# Editing a minibinder against guanine deaminase

The target is a bacterial guanine deaminase.

Target sequence: MRLVIEQARKNPKWPFGAVIVDTRNGDVLGSGVNTGADSPLLHGEVVAMNDYVRRHGNQGWADTTLYTTGEPCSMCMSAMAWANLRRVVWGSSIDEIRRTDIVQIDLPAHEVALSARSFYTPELLLGGVLADHTNRLFRQAQRLRQSLPEAPSAELS

Starting binder: QKKELIKRLKKLAEEIKELQIKQGKDPDSPSDNPDIDMPMVEENASEETIKLAIKILEEVKEELQ

Here is the predicted structure of the unmutated complex.
């Protein structure tokens, strides 16, 4: 989780960071931060998954764990379901992120995984990890957006 | 055994919840508590994944102490 917080600091207004690690040894296999200014598809998880594919190819997802600062939105959770990325760990909940004036699809990651259960059997969906740290990141980001009144983009984890 | 690891994981999750309450952390923030789908773990998870979850929650517990 600490490495994902470091990724999130690269975009302090939209601190959605993610890392993909080898589940056995903890090696970082991919990383990313929200780059929604470049594309609405480029949430931290998707950026990290694209980084993983660039480094290692479209294989081996079932041996990895994805860590992220915020509960994955339905787009990112669906991407993980298509990849068979079976271990997902996050900090702040969708509800907590929404409280910081960030638009969120009101669909929990667990419900997305359940809807995909005919082909996707995740081993671990674990939220609330270091949530006091990630909640602070999102609250600080809210303050930055308020002091720098650019229109908020719909960048989501 | 997988069953013993699951028992350890469940106990650890309860210990963390109790520590958060005891330390006066804000209980009205649901994201402050670890949230794990135990039926999913029991049905789908390998021993390796359960050990990972235990390690993660042990680190969370250490941060609370």
């Amino acid at each position: 989780m600490r490495l994902v917080i470091e990724q999130a600091r690269k975009n302090p207004k939209w601190p959605f960071g993610a890392v993909i690690v080898d589940t056995r040894n903890g090696d970082v296999l991919g990383s990313g931060v929200n780059t929604g200014a470049d594309s609405p598809l480029l949430h931290g998880e998707v950026v990290a998954m694209n980084d993983y594919v660039r480094r290692h190819g479209n294989q081996g997802w079932a041996d990895t764990t994805l860590y992220t600062t915020g509960e994955p939105c339905s787009m990112c959770m669906s991407a993980m379901a298509w990849a068979n990325l079976r271990r997902v760990v996050w900090g702040s909940s969708i509800d907590e992120i929404r409280r910081t004036d960030i638009v969120q699809i009101d669909l929990p990651a667990h419900e997305v995984a359940l809807s995909a259960r005919s082909f996707y059997t995740p081993e671990l969906l674990l939220g609330g990890v270091l949530a006091d740290h990630t909640n602070r990141l999102f609250r600080q980001a809210q303050r930055l957006r308020q002091s720098l009144p650019e229109a908020p983009s719909a960048e989501l984890s | 055994q997988k069953k013993e690891l699951i028992k350890r994981l469940k106990k650890l999750a309860e210990e963390i919840k109790e520590l958060q309450i005891k330390q006066g952390k804000d209980p009205d923030s649901p994201s402050d508590n670890p949230d794990i789908d135990m039926p999913m773990v029991e049905e789908n998870a390998s021993e390796e994944t359960i050990k990972l979850a235990i390690k993660i929650l042990e680190e969370v517990k250490e941060e609370l102490q």

All structures and outcomes here are computed, and none has been confirmed by experiment.

## S31L/A45M/S46P

Bearing S31L/A45M/S46P, the binder is predicted to bind less strongly than the starting design, which remains the reference. Proline cannot donate S46's two hydrogen bonds to target E123, L31 leaves target E96, and M45 makes only faint contact. The pose shifts, breaking binder D35's backbone bond to target G127.

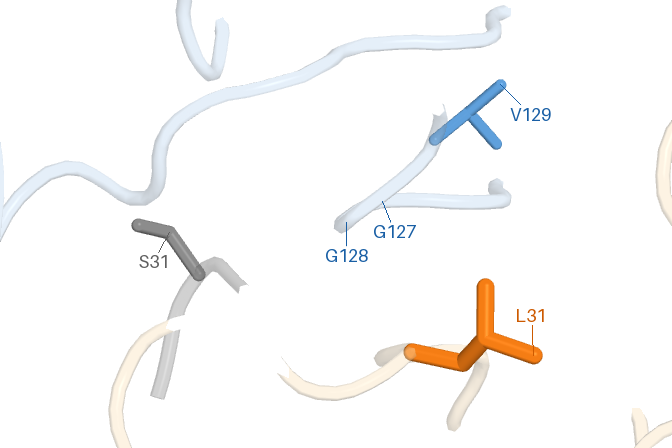
S31L near target G127, G128 and V129, with the old binder overlaid on the new pose; the old side chain is gray, the new one orange and the target blue. Only one of the repeated predictions is pictured each time, with dashes for its possible hydrogen bonds; the text follows the consensus of the predictions, so the two can differ.

## S31A

S31A probably makes no difference to predicted binding and is not kept. Alanine rests against target E96 as serine did, suggesting that this loop's hydroxyl contributes little at this stage.

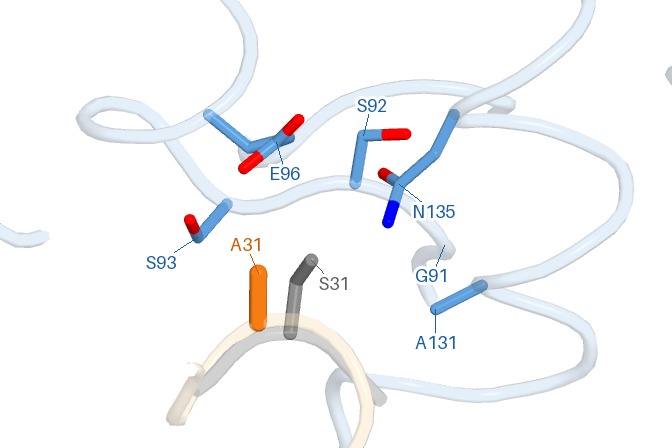
S31A with target residues including S93, E96 and N135.

## I56N

Versus the reference, the I56N mutant is predicted to be the stronger binder, and it becomes the new reference. In helix 3, isoleucine lay against target Y67, L126 and V129. Asparagine gives up L126 but hydrogen-bonds to Y67, so a polar partner seems to suit the tyrosine's hydroxyl. Binder E59 also gains a salt bridge to target R2.

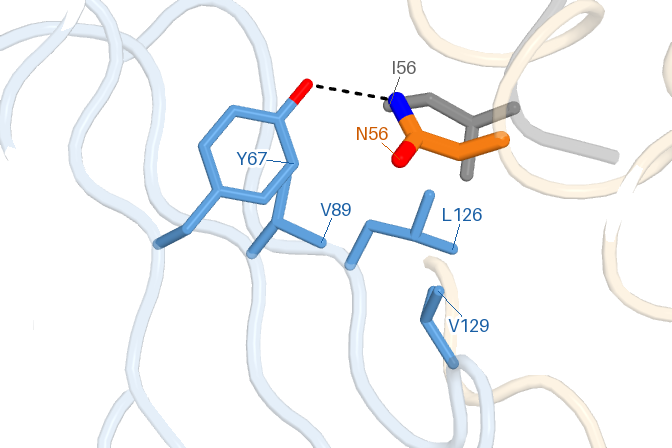
I56N beside target Y67, V89, L126 and V129.

## D37L/M40Y/N56I

Predicted affinity falls sharply with D37L/M40Y/N56I, and the edits are dropped. L37 meets target L126, while Y40 hydrogen-bonds to target H110 but abandons E123 and L124. Restoring I56 removes the bond to target Y67, a likely part of the cost, and binder D35 loses its backbone bond to target G127.

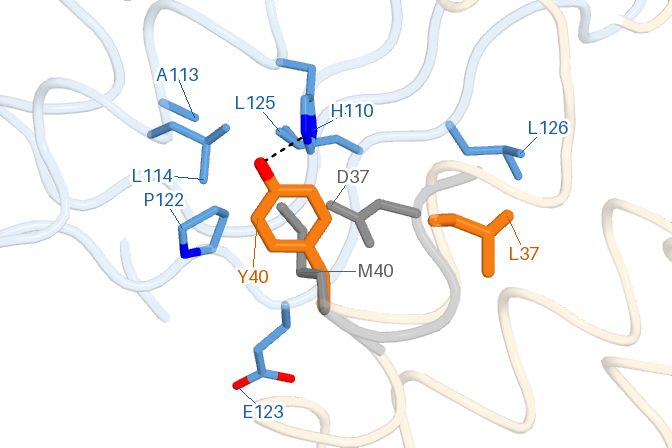
M40Y and D37L with target H110, P122, L125, L126 and their neighbours.

## P34Y/M40L/E59Q

The P34Y/M40L/E59Q mutant's predicted affinity drops steeply, so the reference stands. L40 preserves methionine's contacts with target P122 through L125, and Y34 only grazes the surface. The clearest change is electrostatic: neutral Q59 cannot form a salt bridge with target R2, and binder E63 loses its own bridge too.

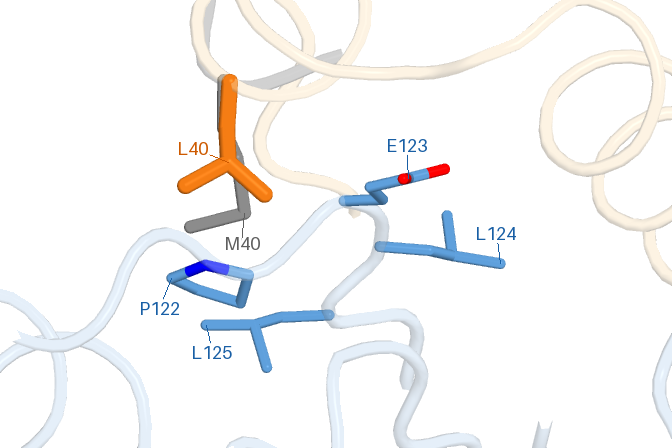
M40L against target P122, E123, L124 and L125.

## D32L/M40V/E48S

After D32L/M40V/E48S, the binder is predicted to bind more loosely, and the mutant is set aside. L32 forfeits a hydrogen bond to target N135, the shorter V40 no longer reaches target L124 and L125, and S48 loses contact with target T23 and the salt bridge to R24. Any of these could matter.

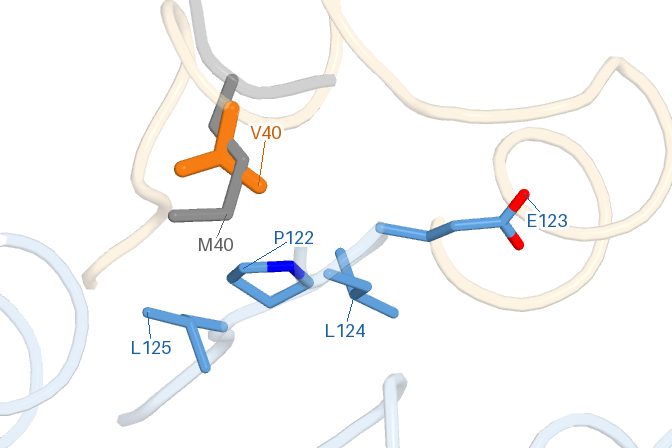
M40V next to target P122 through L125.

## S31L/P34S/L57W

Bearing S31L/P34S/L57W, the binder is expected to bind far less strongly, and nothing carries forward. No reliable arrangement of the complex emerges, so the new contacts are unknown. Larger side chains might crowd the places where S31 met target E96 and L57 met target L126.

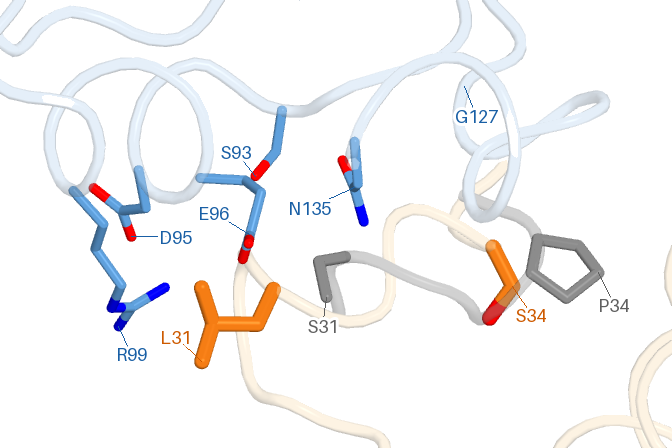
S31L and P34S with target residues including E96, R99 and G127.

## K25R/D35L/L57S

K25R/D35L/L57S is predicted to impair binding severely and is discarded. Here too, the binder's placement is too uncertain to read. K25 had only brushed target D132, whereas D35 bonded to the backbone of target G127 and L57 covered target L126. A small, polar serine is plausibly a poor substitute for that leucine.

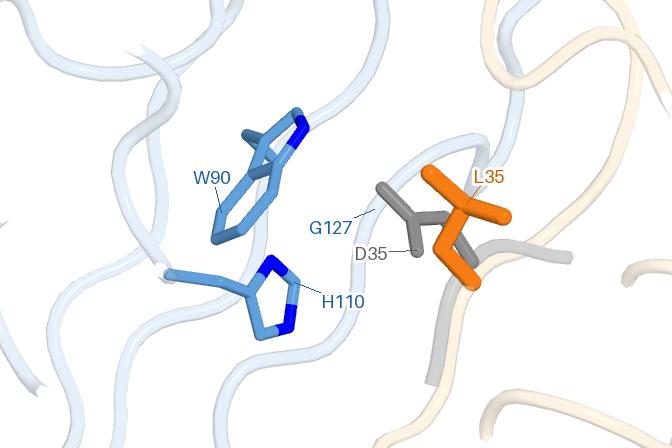
D35L with target W90, H110 and G127.

## N33R

Versus the reference, the N33R mutant is expected to be an equally good binder, and N33 stays. Both residues merely skim target G127 and G128, so the added charge apparently finds no partner.

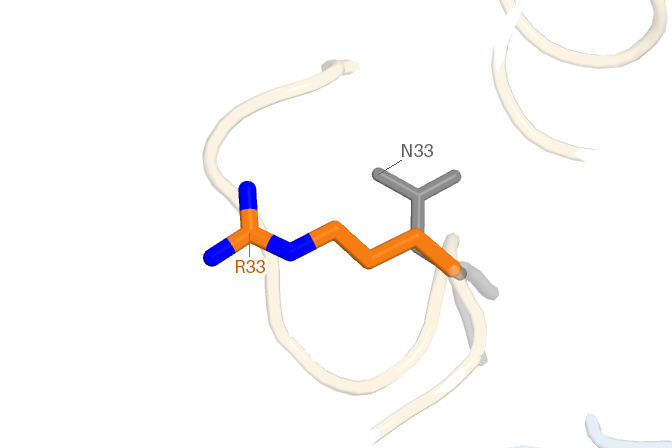
N33R, with no target residue close enough to draw.

## Q20H/P34L/D35Q

Predicted affinity improves with Q20H/P34L/D35Q, making this the new reference. Q35 keeps the backbone bond to target G127, and its longer, neutral side chain touches and hydrogen-bonds to target W90. Binder S31 gains hydrogen bonds to target S93 and R99. H20 has no lasting contact and L34 very little, which points toward Q35, though the edits are not separated.

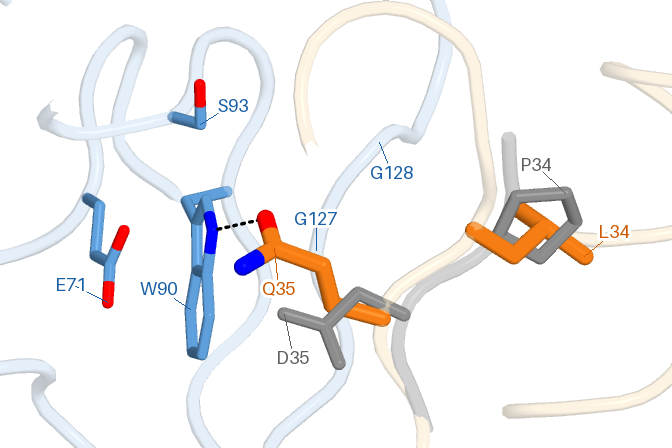
D35Q and P34L near target E71, W90, S93, G127 and G128.

## L52F

The L52F mutant's predicted affinity decreases, so leucine is retained. L52 touched only target T65, while phenylalanine also reaches T23, Y67 and L124. However, binder M40 loses target E123 and L124, and binder E48 loses target T23. The ring seems to make its extra contacts by displacing others.

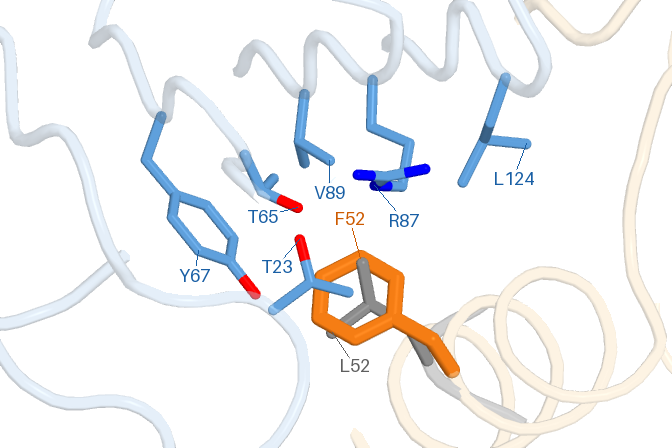
L52F among target T23, T65, Y67, R87, V89 and L124.

## P30H/S46K/N56V

After P30H/S46K/N56V, the binder is expected to bind more loosely, leaving the reference unchanged. H30 is as peripheral as proline was. K46 keeps the backbone bond to target E123 but loses serine's side-chain bond, with no salt bridge in return. V56 trades the hydrogen bond to target Y67 for nonpolar contact with L126.

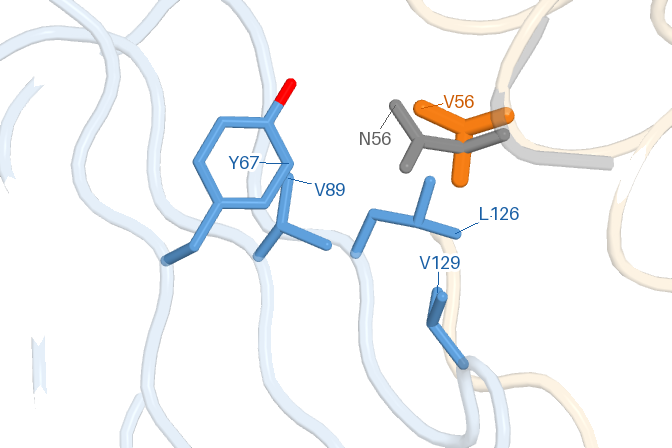
N56V beside target Y67, V89, L126 and V129.

## N44L/N56M/L57W

Bearing N44L/N56M/L57W, the binder is predicted to bind much less strongly, and the edits are rejected. L44 and M56 find nonpolar contacts but give up hydrogen bonds to the target's P122 backbone and Y67, respectively. W57 still meets target L126, while binder E48 comes away from target T23 and R24.

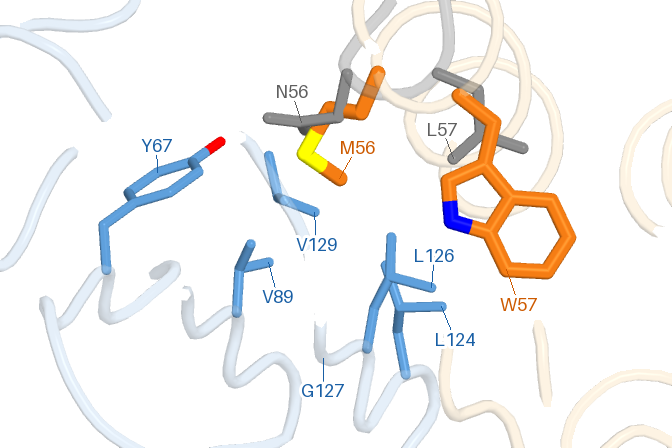
N56M and L57W with target residues including Y67, V89 and L126.

## L57A/E59Y/E63L

L57A/E59Y/E63L is expected to impair binding greatly and is not adopted. A57 falls short of target L126. Y59 lies against target L130, but L63 loses glutamate's salt bridge to target R2 and hydrogen bond to H133. Helix 3 thus sheds both a hydrophobic contact and the acids facing R2.

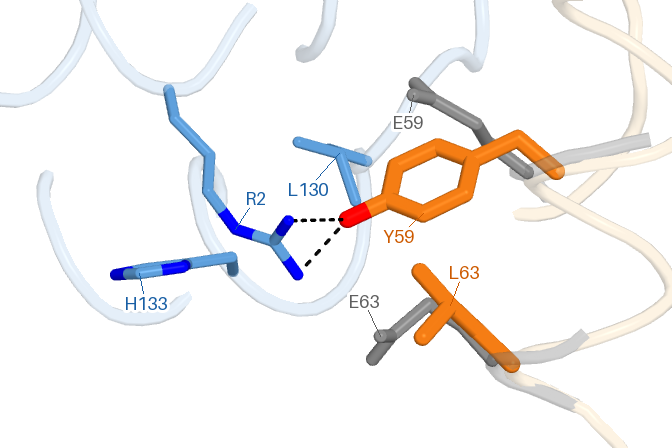
E63L and E59Y near target R2, L130 and H133.

## Q35I/N44D/A45T

Versus the reference, Q35I/N44D/A45T is predicted to be a far weaker binder and goes no further. I35 keeps the backbone bond to target G127 but loses W90. D44 lacks the amide that donated a hydrogen bond to the target's P122 backbone, and it brings negative charge near E123. T45 also makes less contact with target E123 than alanine did.

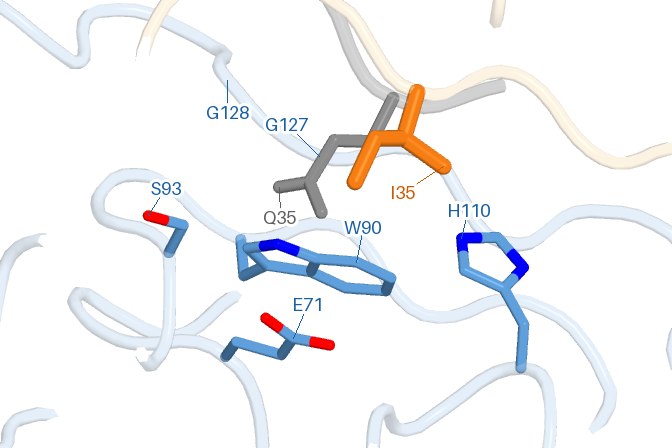
Q35I with target residues including W90, H110 and G127.

## K17R/L34I/E63D

Predicted affinity rises with K17R/L34I/E63D, which becomes the reference. D63 preserves glutamate's links to target R2, L130 and H133, despite sitting near the like-charged D132. R17 makes no lasting contact and I34 remains marginal. Binder I36 and N56 gain target L124 and L126, respectively, while Q35 draws back from target W90. These small shifts do not clearly explain the gain.

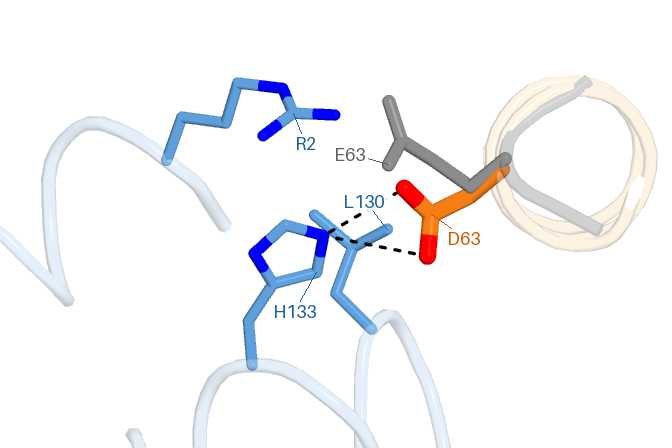
E63D beside target R2, L130 and H133.

## V41Y/T49W/E59S

The V41Y/T49W/E59S mutant's predicted affinity is greatly reduced, and the reference holds. The complex has no dependable modelled arrangement. V41 was only in light contact, but T49 hydrogen-bonded to target R87 and E123, in a spot that may be too tight for tryptophan. S59 also removes a charge that paired with target R2.

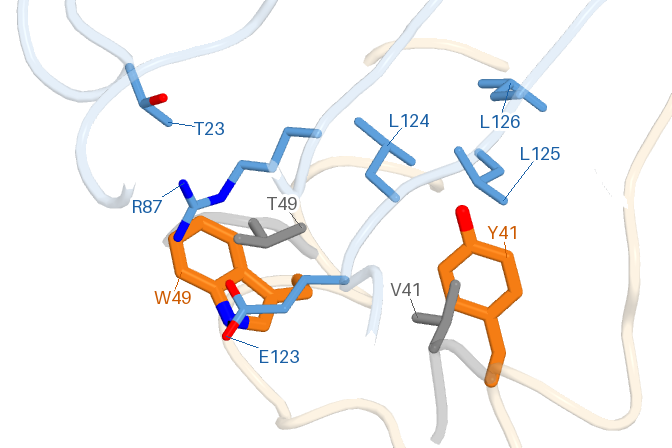
T49W and V41Y with target residues including R87, E123 and L124.

## What the target wants

The best design carries K17R/Q20H/P34I/D35Q/I56N/E63D and is predicted to bind far more strongly than the start.

Final binder: QKKELIKRLKKLAEEIRELHIKQGKDPDSPSDNIQIDMPMVEENASEETIKLAIKNLEEVKEDLQ

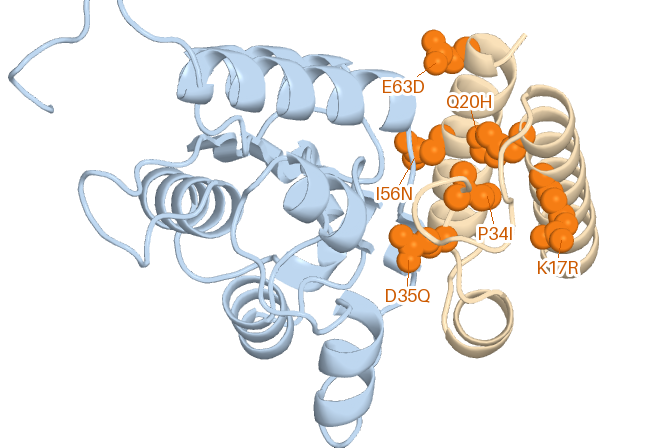
The final complex, with the target pale blue, the binder pale orange and side chains that differ from the start as orange spheres.

The predictions favor a binder that follows the target from P122 to L130 with moderately sized nonpolar side chains. Binder I36, M40, A53 and L57 cover target L124 through L126, with L52 against target T65 and V60 against V129.

They also favor well-placed polar groups, most clearly binder N56 bonding to target Y67. The best design pairs binder N44 with the target's P122 backbone, S46 and T49 with E123, T49 with R87, S31 with S93 and R99, and the backbone of Q35 with G127. Binder acids at 59 and 63 face target R2, and K25 faces target D132.

The predictions argue against a bulky ring at binder position 52 and against isoleucine at 56. Less certainly, since these edits came in groups, they discourage replacing L57, removing the acids near target R2, or trading hydrogen bonds for extra hydrophobic bulk.